Designing a minibinder against a CENP-V/GFA domain protein

The surface our binder covers is a largely nonpolar stretch of strands, bordered by loops and short helices that mix oily and polar side chains. It belongs to a CENP-V/GFA domain-containing protein from a SAR86 cluster bacterium. Every structure and outcome here is computed, with no measured affinity behind it.

The target sequence: MHAGSCLCGSVKYAVSCNLNFIVNCHCQFCRTAHGSEFVTVAMIPADKLEVLQGEELLSRFEVSNVAAFRCFCSTCGTRLFNHSPSANMISLITATLTDAVNLLPLANVNMESSNREFVQTNGLPSFDTFPSVEERNKL

The starting binder, 75 residues long: GNNFTAEEKAKREKIEEAARKVRETIKNGKDEDPEEVAERIEEIIEKAVEETGEKESDGMFFIRFLYIMYLQRLK

Here is the predicted structure of the unmutated complex.
Amino acid sequence: MHAGSCLCGSVKYAVSCNLNFIVNCHCQFCRTAHGSEFVTVAMIPADKLEVLQGEELLSRFEVSNVAAFRCFCSTCGTRLFNHSPSANMISLITATLTDAVNLLPLANVNMESSNREFVQTNGLPSFDTFPSVEERNKL
Amino acid sequence: GNNFTAEEKAKREKIEEAARKVRETIKNGKDEDPEEVAERIEEIIEKAVEETGEKESDGMFFIRFLYIMYLQRLK
């Protein structure tokens, strides 16, 4: 069980699974949406996140009419998670976890858009887009 | 059953092939309509679930990871 919150505290959530699949995403839209050179996200099944407080303040920005949503607090703007019902997945912004410990990303993904001279990969596997099946099996 | 390992290997290979198809669909769909690309990815996922009976496994999770990562690259 893990807990998370937006900056102002109005929106709180709980996660009922281990956070074992974590990546640093460097894609341009993640960089733009978060105002950051990359975003660390934990990939979890969608039914493992529950909004405990402030659901009425949780805003959703729909991506390209494909029913994929960037979810954020309408009061303070904190980006909390991305939700794709069709993929049955949540991409959880790990920086919004309030009780997280030693989260270790497996890889850097979407490096083709990365500001590479300023961003350290810390020796992690790094991919221009995504790992292939064969590359994933080696992780 | 003691066929567990052989049956699980066959299912894994089908799921890995589905992941390769999703990856190629994303690569080849770079300039295509996102709704059409998403529909093709969903069809690959549905077929893999039908053929293997697996909705949730490490391999299916990876396919869904590829899919949501594609969606996050859209405007």
């Amino acid at each position: 069980m893990h807990a998370g919150s937006c900056l102002c505290g109005s929106v709180k959530y709980a996660v009922s699974c281990n956070l074992n699949f974590i990546v640093n995403c460097h894609c341009q839209f993640c960089r733009t949406a978060h105002g950051s050179e990359f975003v660390t996200v934990a990939m979890i099944p969608a039914d493992k996140l529950e909004v405990l407080q402030g659901e009425e303040l949780l805003s959703r920005f729909e991506v390209s009419n494909v029913a994929a949503f960037r979810c954020f607090c309408s009061t303070c703007g904190t980006r909390l998670f991305n939700h794709s019902p069709s993929a049955n997945m949540i991409s959880l912004i790990t920086a919004t976890l309030t009780d997280a410990v030693n989260l270790l990303p497996l890889a850097n993904v979407n490096m083709e858009s990365s500001n590479r001279e300023f961003v350290q990969t810390n020796g992690l596997p790094s991919f221009d887009t995504f790992p292939s099946v064969e590359e994933r099996n080696k992780l | 059953g003691n066929n567990f390992t052989a049956e699980e290997k066959a299912k894994r290979e089908k799921i890995e092939e589905a992941a390769r198809k999703v990856r190629e669909t994303i690569k080849n769909g770079k300039d295509e309509d996102p709704e059409e690309v998403a529909e093709r990815i969903e069809e690959i996922i549905e077929k893999a679930v039908e053929e293997t009976g697996e909705k949730e496994s490490d391999g299916m999770f990876f396919i869904r990871f590829l899919y949501i990562m594609y969606l996050q690259r859209l405007k």

The binder lays its third helix across the target's strands, around Phe21, Met43 and Met89, while its first helix meets the target segment from Phe130 to Asn137. Mutations always refer to the binder. We compare each candidate with the baseline, the best design so far, beginning with the starting sequence.

1. Would D58N help or hurt the predicted interaction with the target? Neither, really. Binder Asp58, in the third helix, hydrogen-bonds to target Arg136 through its backbone, and asparagine keeps that bond. A backbone interaction needs no side-chain charge, which may be why removing the charge matters so little.

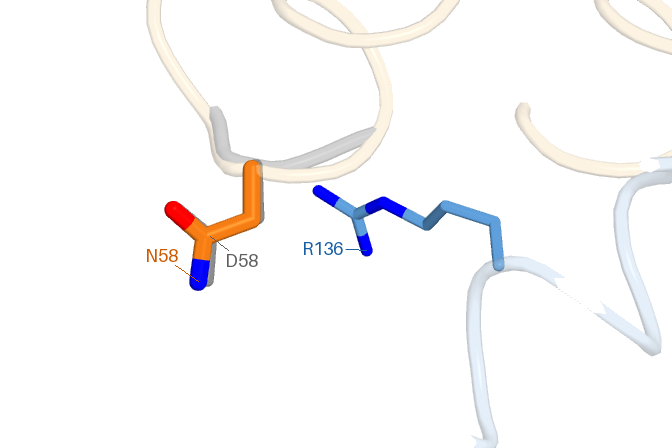
D58N beside target Arg136, with the old side chain in gray, the new one in orange and the target in blue. Each close-up shows one of several predicted models, with close polar atoms joined by dashes; the discussion ignores those that don't recur across predictions.

2. A quick check on Y70M: predicted gain, loss, or wash? A wash. Binder Tyr70, also in the third helix, only grazes target Phe130, and so does methionine. The binder moves and loses its hydrogen bonds from Glu16 and Asp58, so those bonds appear dispensable here.

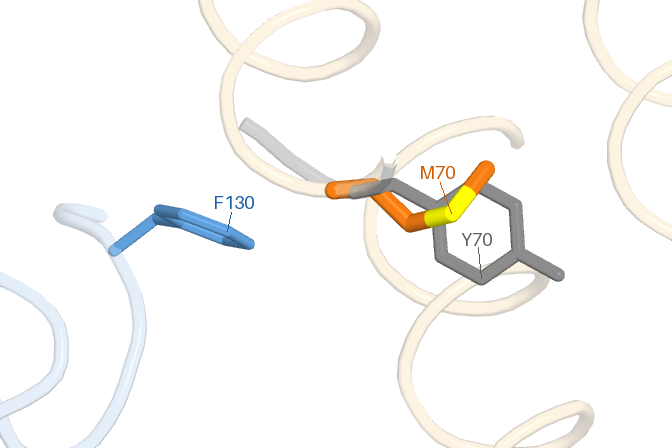
Y70M near target Phe130.

3. Can R23F/F65W/Q72E be regarded as beneficial for engaging the target? No, it is predicted to be detrimental. The binder sits differently. In its first helix, residue 23 gives up a hydrogen bond to the backbone of target Phe130. In the third, Trp65 keeps the old nonpolar contacts and adds Phe130, while Glu72 trades bonds to target Arg70, Asn82 and Ser91 for a salt bridge with Arg136. We cannot blame any one mutation.

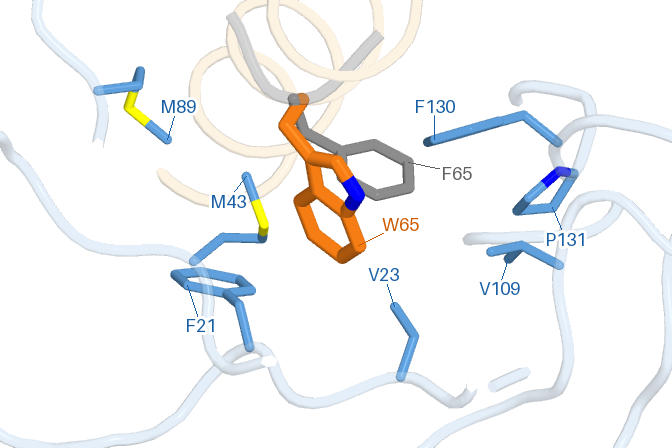
F65W among target Phe21, Val23, Met43 and Phe130.

4. What does K75I do to predicted affinity? It leaves it about unchanged. The binder's last residue lets go of target Phe29 and Ser64, and the isoleucine settles against target Ala68, Phe69 and Arg70. Its neighbor Leu74 loses target Val63 and Ser64, so the tail seems to swap one set of contacts for a comparable one.

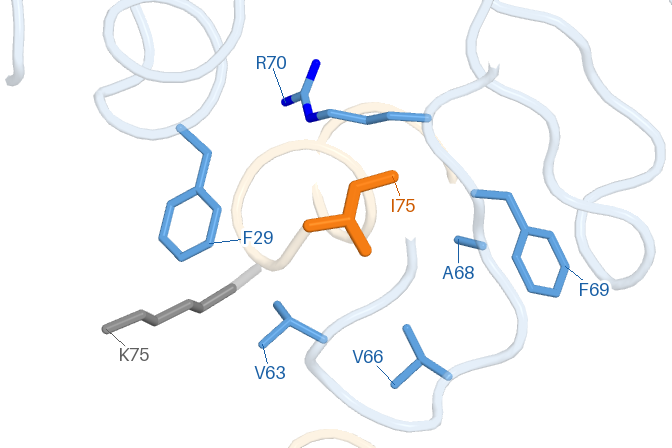
K75I, with the old binder laid onto the new pose, near target Phe29, Ala68, Phe69 and Arg70.

5. Would I26Q/P34I/F61Y help or hurt in the model? Hurt, badly. In the baseline, binder Ile26 in the first helix leans on target Phe130, Pro34 in the second is peripheral, and Phe61 in the third sits among target Phe21, Met43, Ile44, Pro45 and Met89. The candidate yields no trustworthy placement, so we cannot read its contacts. Adding polarity at nonpolar contacts is a plausible cause, though the mutations are not separated.

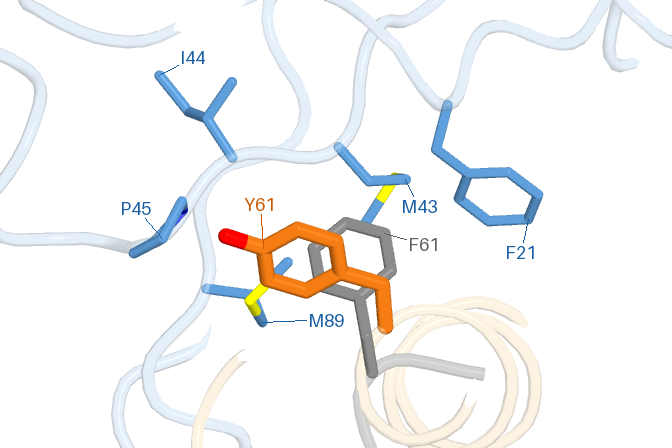
F61Y with target Phe21, Met43, Ile44, Pro45 and Met89.

6. Is F65L a predicted gain, a loss, or a wash? A wash. Binder Phe65 rests on target Phe21, Val23 and Met43. With the binder in a different orientation, leucine keeps Phe21 and Met43 and reaches Phe130 in place of Val23. In this setting, a smaller nonpolar side chain apparently covers the patch well enough.

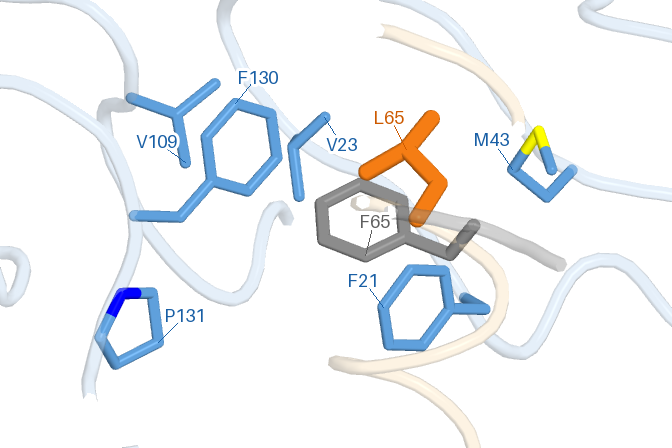
F65L among target Phe21, Val23, Met43 and Phe130.

7. Can Q72F be regarded as beneficial? Yes, the prediction says it is. Binder Gln72, near the end of the third helix, hydrogen-bonds to target Asn82 and Ser91. Phenylalanine cannot, but as the binder adjusts, it keeps the backbone bond to target Arg70 and nestles among Val63, Ala68, Phe69, Arg70, Asn82 and His83. Burying a broad ring probably repays more than the lost polar bonds. Q72F enters the baseline.

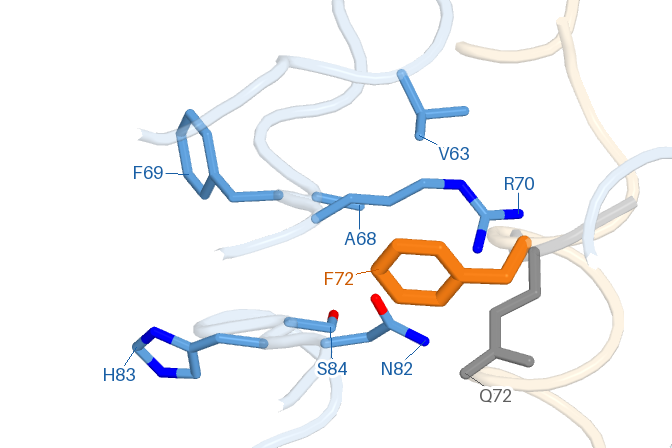
Q72F among target Val63, Ala68, Phe69, Arg70, Asn82 and His83.

8. What does E16K do to computed affinity? Very little. Binder Glu16, in the first helix, touches target Val133 and hydrogen-bonds to Asn137. Lysine keeps the touch and loses the bond. That even a charge reversal passes suggests this position is not selective about charge.

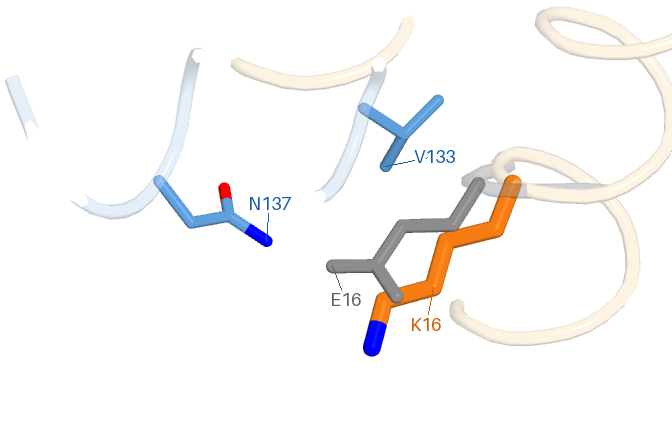
E16K beside target Val133 and Asn137.

9. Would F65L help or hurt the prediction now that the baseline carries Phe72? Hurt, and by a lot. Binder Phe65 here contacts target Phe21, Met43 and Phe130, whereas leucine holds only Met43. The binder slips, and its Phe61 loses Met43. This same mutation was harmless earlier, so perhaps the arrangement with Phe72 depends more on a ring at 65. Tolerance on one background need not transfer to another.

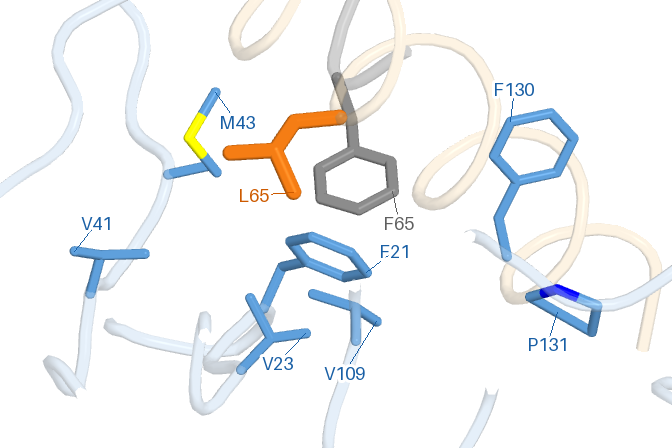
F65L on the Phe72 baseline, near target Phe21, Met43 and Phe130.

10. And F61Y alone: predicted gain, loss, or wash? A large loss. Binder residue 61 leaves its site around target Phe21, Met43 and Met89 and ends up by Cys27, Asn110 and Phe130 as the binder relocates. Tyrosine adds only a hydroxyl, but a snug, nonpolar site may offer it neither room nor a partner. This could also account for the failure of candidate 5.

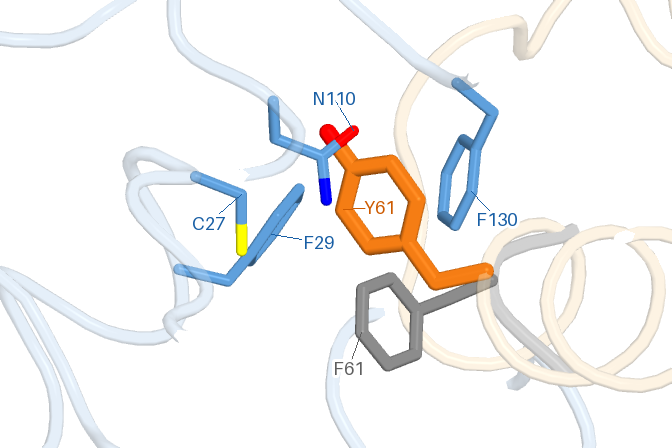
F61Y, with the old binder laid onto the new pose, near target Cys27, Asn110 and Phe130.

11. Can D58N/R64K/F65H be regarded as beneficial? No, it comes out detrimental in the model. In this third-helix trio, Lys64 loses the arginine's contact with target Met89, and His65 keeps Met43 and adds Cys25 but loses Phe21 and Phe130. Residue 58, which has no consistent partner in this baseline, reaches target Phe29 and Arg70 as the binder moves. A more polar ring on the oily patch may be the problem, but it is not tested alone.

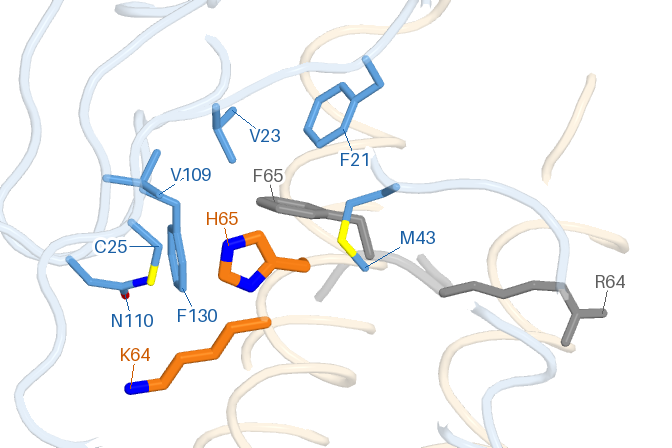
F65H and R64K near target Phe21, Cys25, Met43, Asn110 and Phe130.

12. What does E16Q/R64Y/F72Q do to expected affinity? It lowers it sharply. Binder Gln16 loses the bond to target Asn137, while Tyr64 still touches Met89. With the binder displaced, Gln72 regains a bond to target Ser91 but surrenders the ring's broad contact. Undoing Q72F likely contributes, although the other mutations may share in so large a drop.

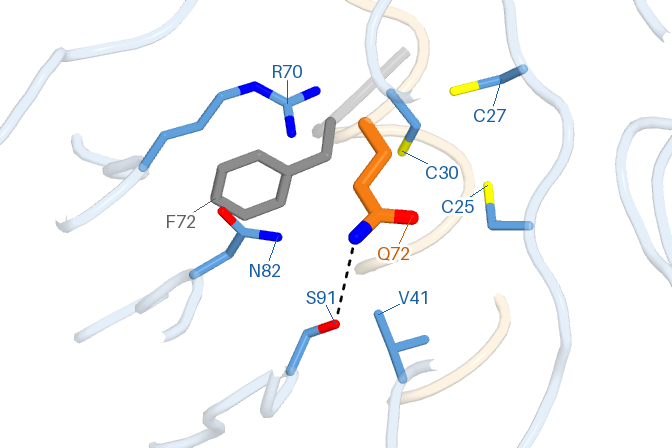
F72Q near target Cys30, Arg70, Asn82 and Ser91.

13. Would D58P/F65K/I68V help or hurt predicted binding? Hurt, severely. The binder moves, bringing Pro58 to target Phe29 and Val66. Lys65 loses target Phe21 and Phe130, and residue 68 leaves Met43, Ser84, Met89 and Ile90 for Val109 and Phe130. Proline can disturb a helix, lysine brings charge to an oily surface, and valine fills less space than isoleucine. Any of these could be responsible.

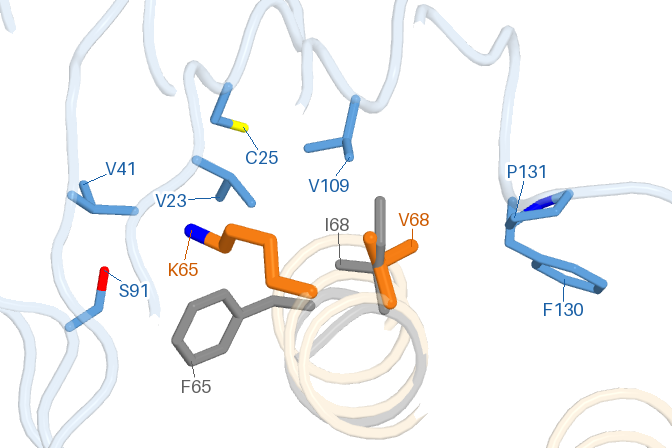
F65K and I68V, with the old binder laid onto the new pose, near target Val23, Cys25, Val109 and Phe130.

14. How about D58W: gain, loss, or wash in the model? A heavy loss. Binder Asp58 has no lasting contact, and tryptophan gains one with target Phe21. The contacts do not explain the result, and they remind us that an added nonpolar contact is no guarantee of improvement.

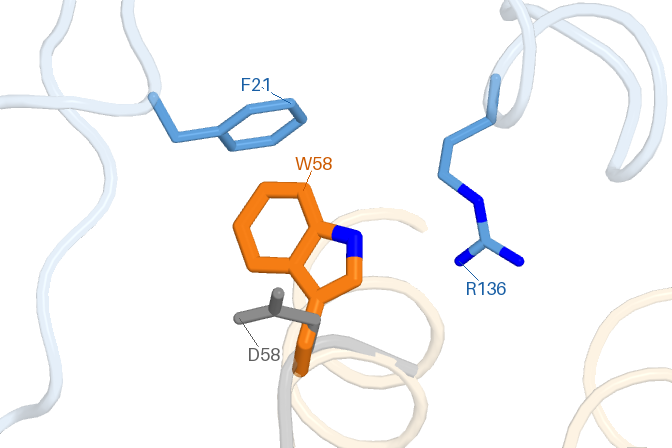
D58W near target Phe21 and Arg136.

15. Can F62W be regarded as beneficial? No, it is predicted to be inconsequential. Binder Phe62, in the third helix, lies against target Pro131, Val133 and Arg136. Tryptophan keeps Pro131 and Arg136 and exchanges Val133 for Phe21. The site seems to have room for either ring without rewarding the larger one.

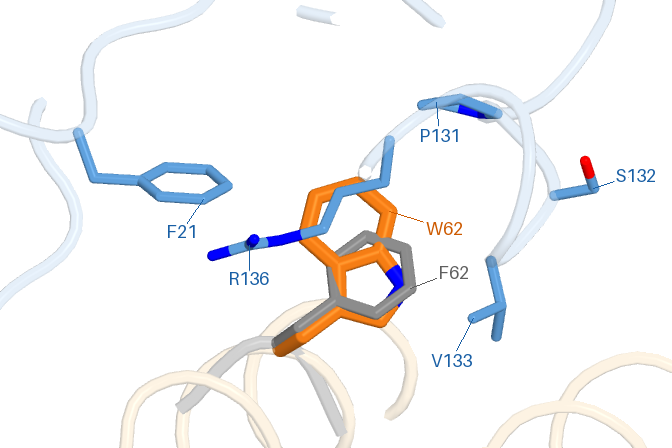
F62W among target Phe21, Pro131, Val133 and Arg136.

16. What does E42S do to modelled affinity? It lowers it. Binder Glu42 reaches from the second helix to hydrogen-bond with target Ser86, whereas serine makes no reliable contact. It is probably too short to span the gap, and new contacts from binder Leu71 and Phe72 do not make up the difference.

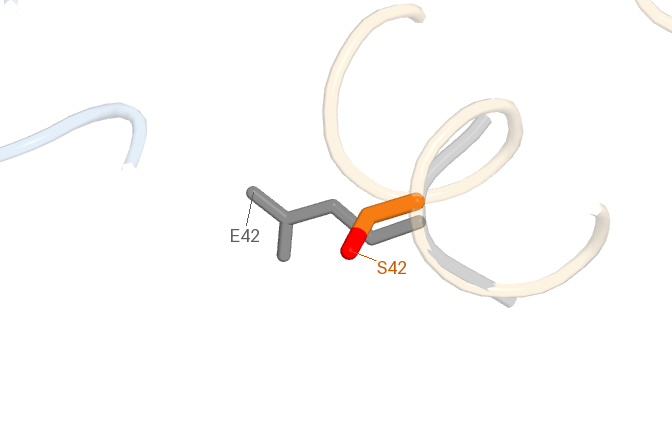
E42S, with the old binder laid onto the new pose and no target residue near enough to draw.

17. Would I68F help or hurt the computed interaction? Help. Binder Ile68, midway along the third helix's contact face, touches target Met43, Ser84, Met89 and Ile90. With some repositioning, phenylalanine keeps these and extends to Asn82, His83 and Ser91, while binder Met69 regains target Phe130. The ring appears to fill space over the strands that isoleucine leaves open. I68F joins Q72F in the baseline.

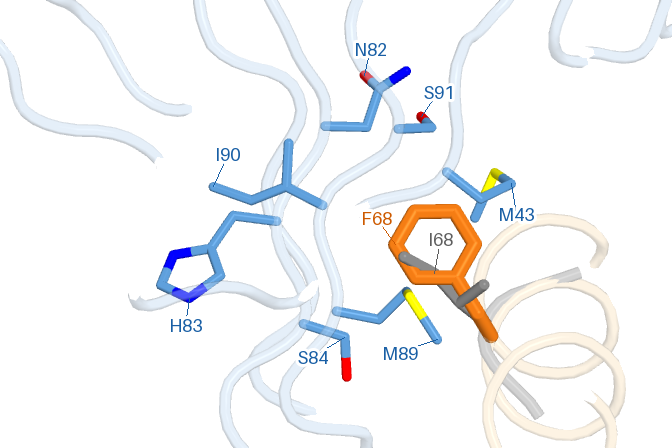
I68F among target Met43, Asn82, His83, Ser84, Met89, Ile90 and Ser91.

18. Is R23I/R73S/K75R a predicted gain, a loss, or a wash? A gain. Binder Ile23 replaces hydrogen bonds to the backbone of target Phe130 and Pro131 with nonpolar contact to Phe130. Ser73 gives up a salt bridge with target Glu112 and touches Cys27, while Arg75 bonds to target Ser64 but leaves Phe29. Binder Leu74 also reaches target Thr129 and Phe130. Better cover of Phe130 may explain the gain, but the credit belongs to the set, which is carried forward whole.

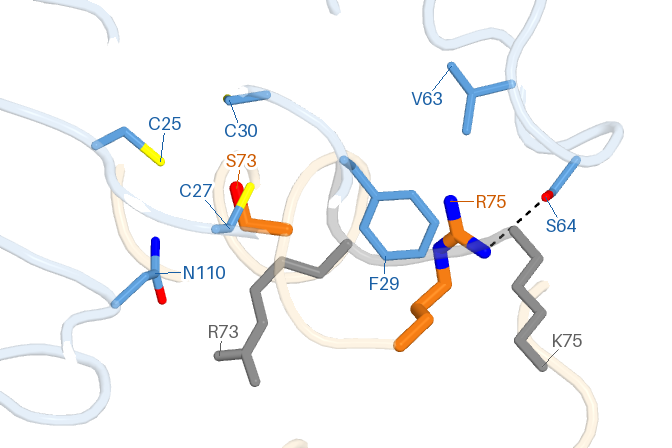
R73S and K75R near target Cys27, Phe29 and Ser64.

The best design overall is candidate 18, carrying R23I/I68F/Q72F/R73S/K75R. It is predicted to bind far better than the starting design, and its interface is modelled with confidence.

Its sequence: GNNFTAEEKAKREKIEEAARKVIETIKNGKDEDPEEVAERIEEIIEKAVEETGEKESDGMFFIRFLYFMYLFSLR

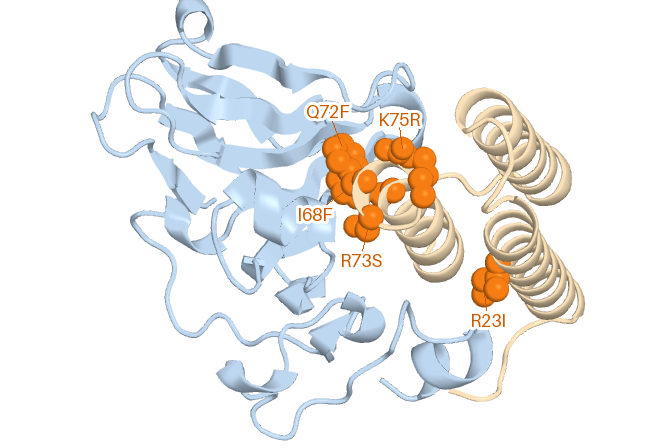
The final complex, with the target in pale blue, the binder in pale orange and the side chains that differ from the start as orange spheres.

So what does this target want? The predictions favor a row of phenylalanines along the binder's third helix. Phe61 and Phe65 cover the patch around target Phe21 and Met43, Phe68 spans the strands from Met43 to Ser91, and Phe72 fills the site between Val63 and His83. Binder position 62 accepts phenylalanine or tryptophan.

Around that core, the models favor keeping binder Glu42, long enough to reach target Ser86. The best design also surrounds target Phe130 with nonpolar Ile23, Leu66 and Leu74, and has serine at 73 and arginine at 75, though none of these is tested singly. Binder positions 16, 70 and 75 each tolerate a quite different side chain.

The predictions argue against tyrosine at binder position 61, tryptophan at 58, serine at 42, and leucine at 65 once Phe72 is present. Polar residues at 65 or 72 and valine at 68 also fare poorly, although these are introduced only alongside other mutations.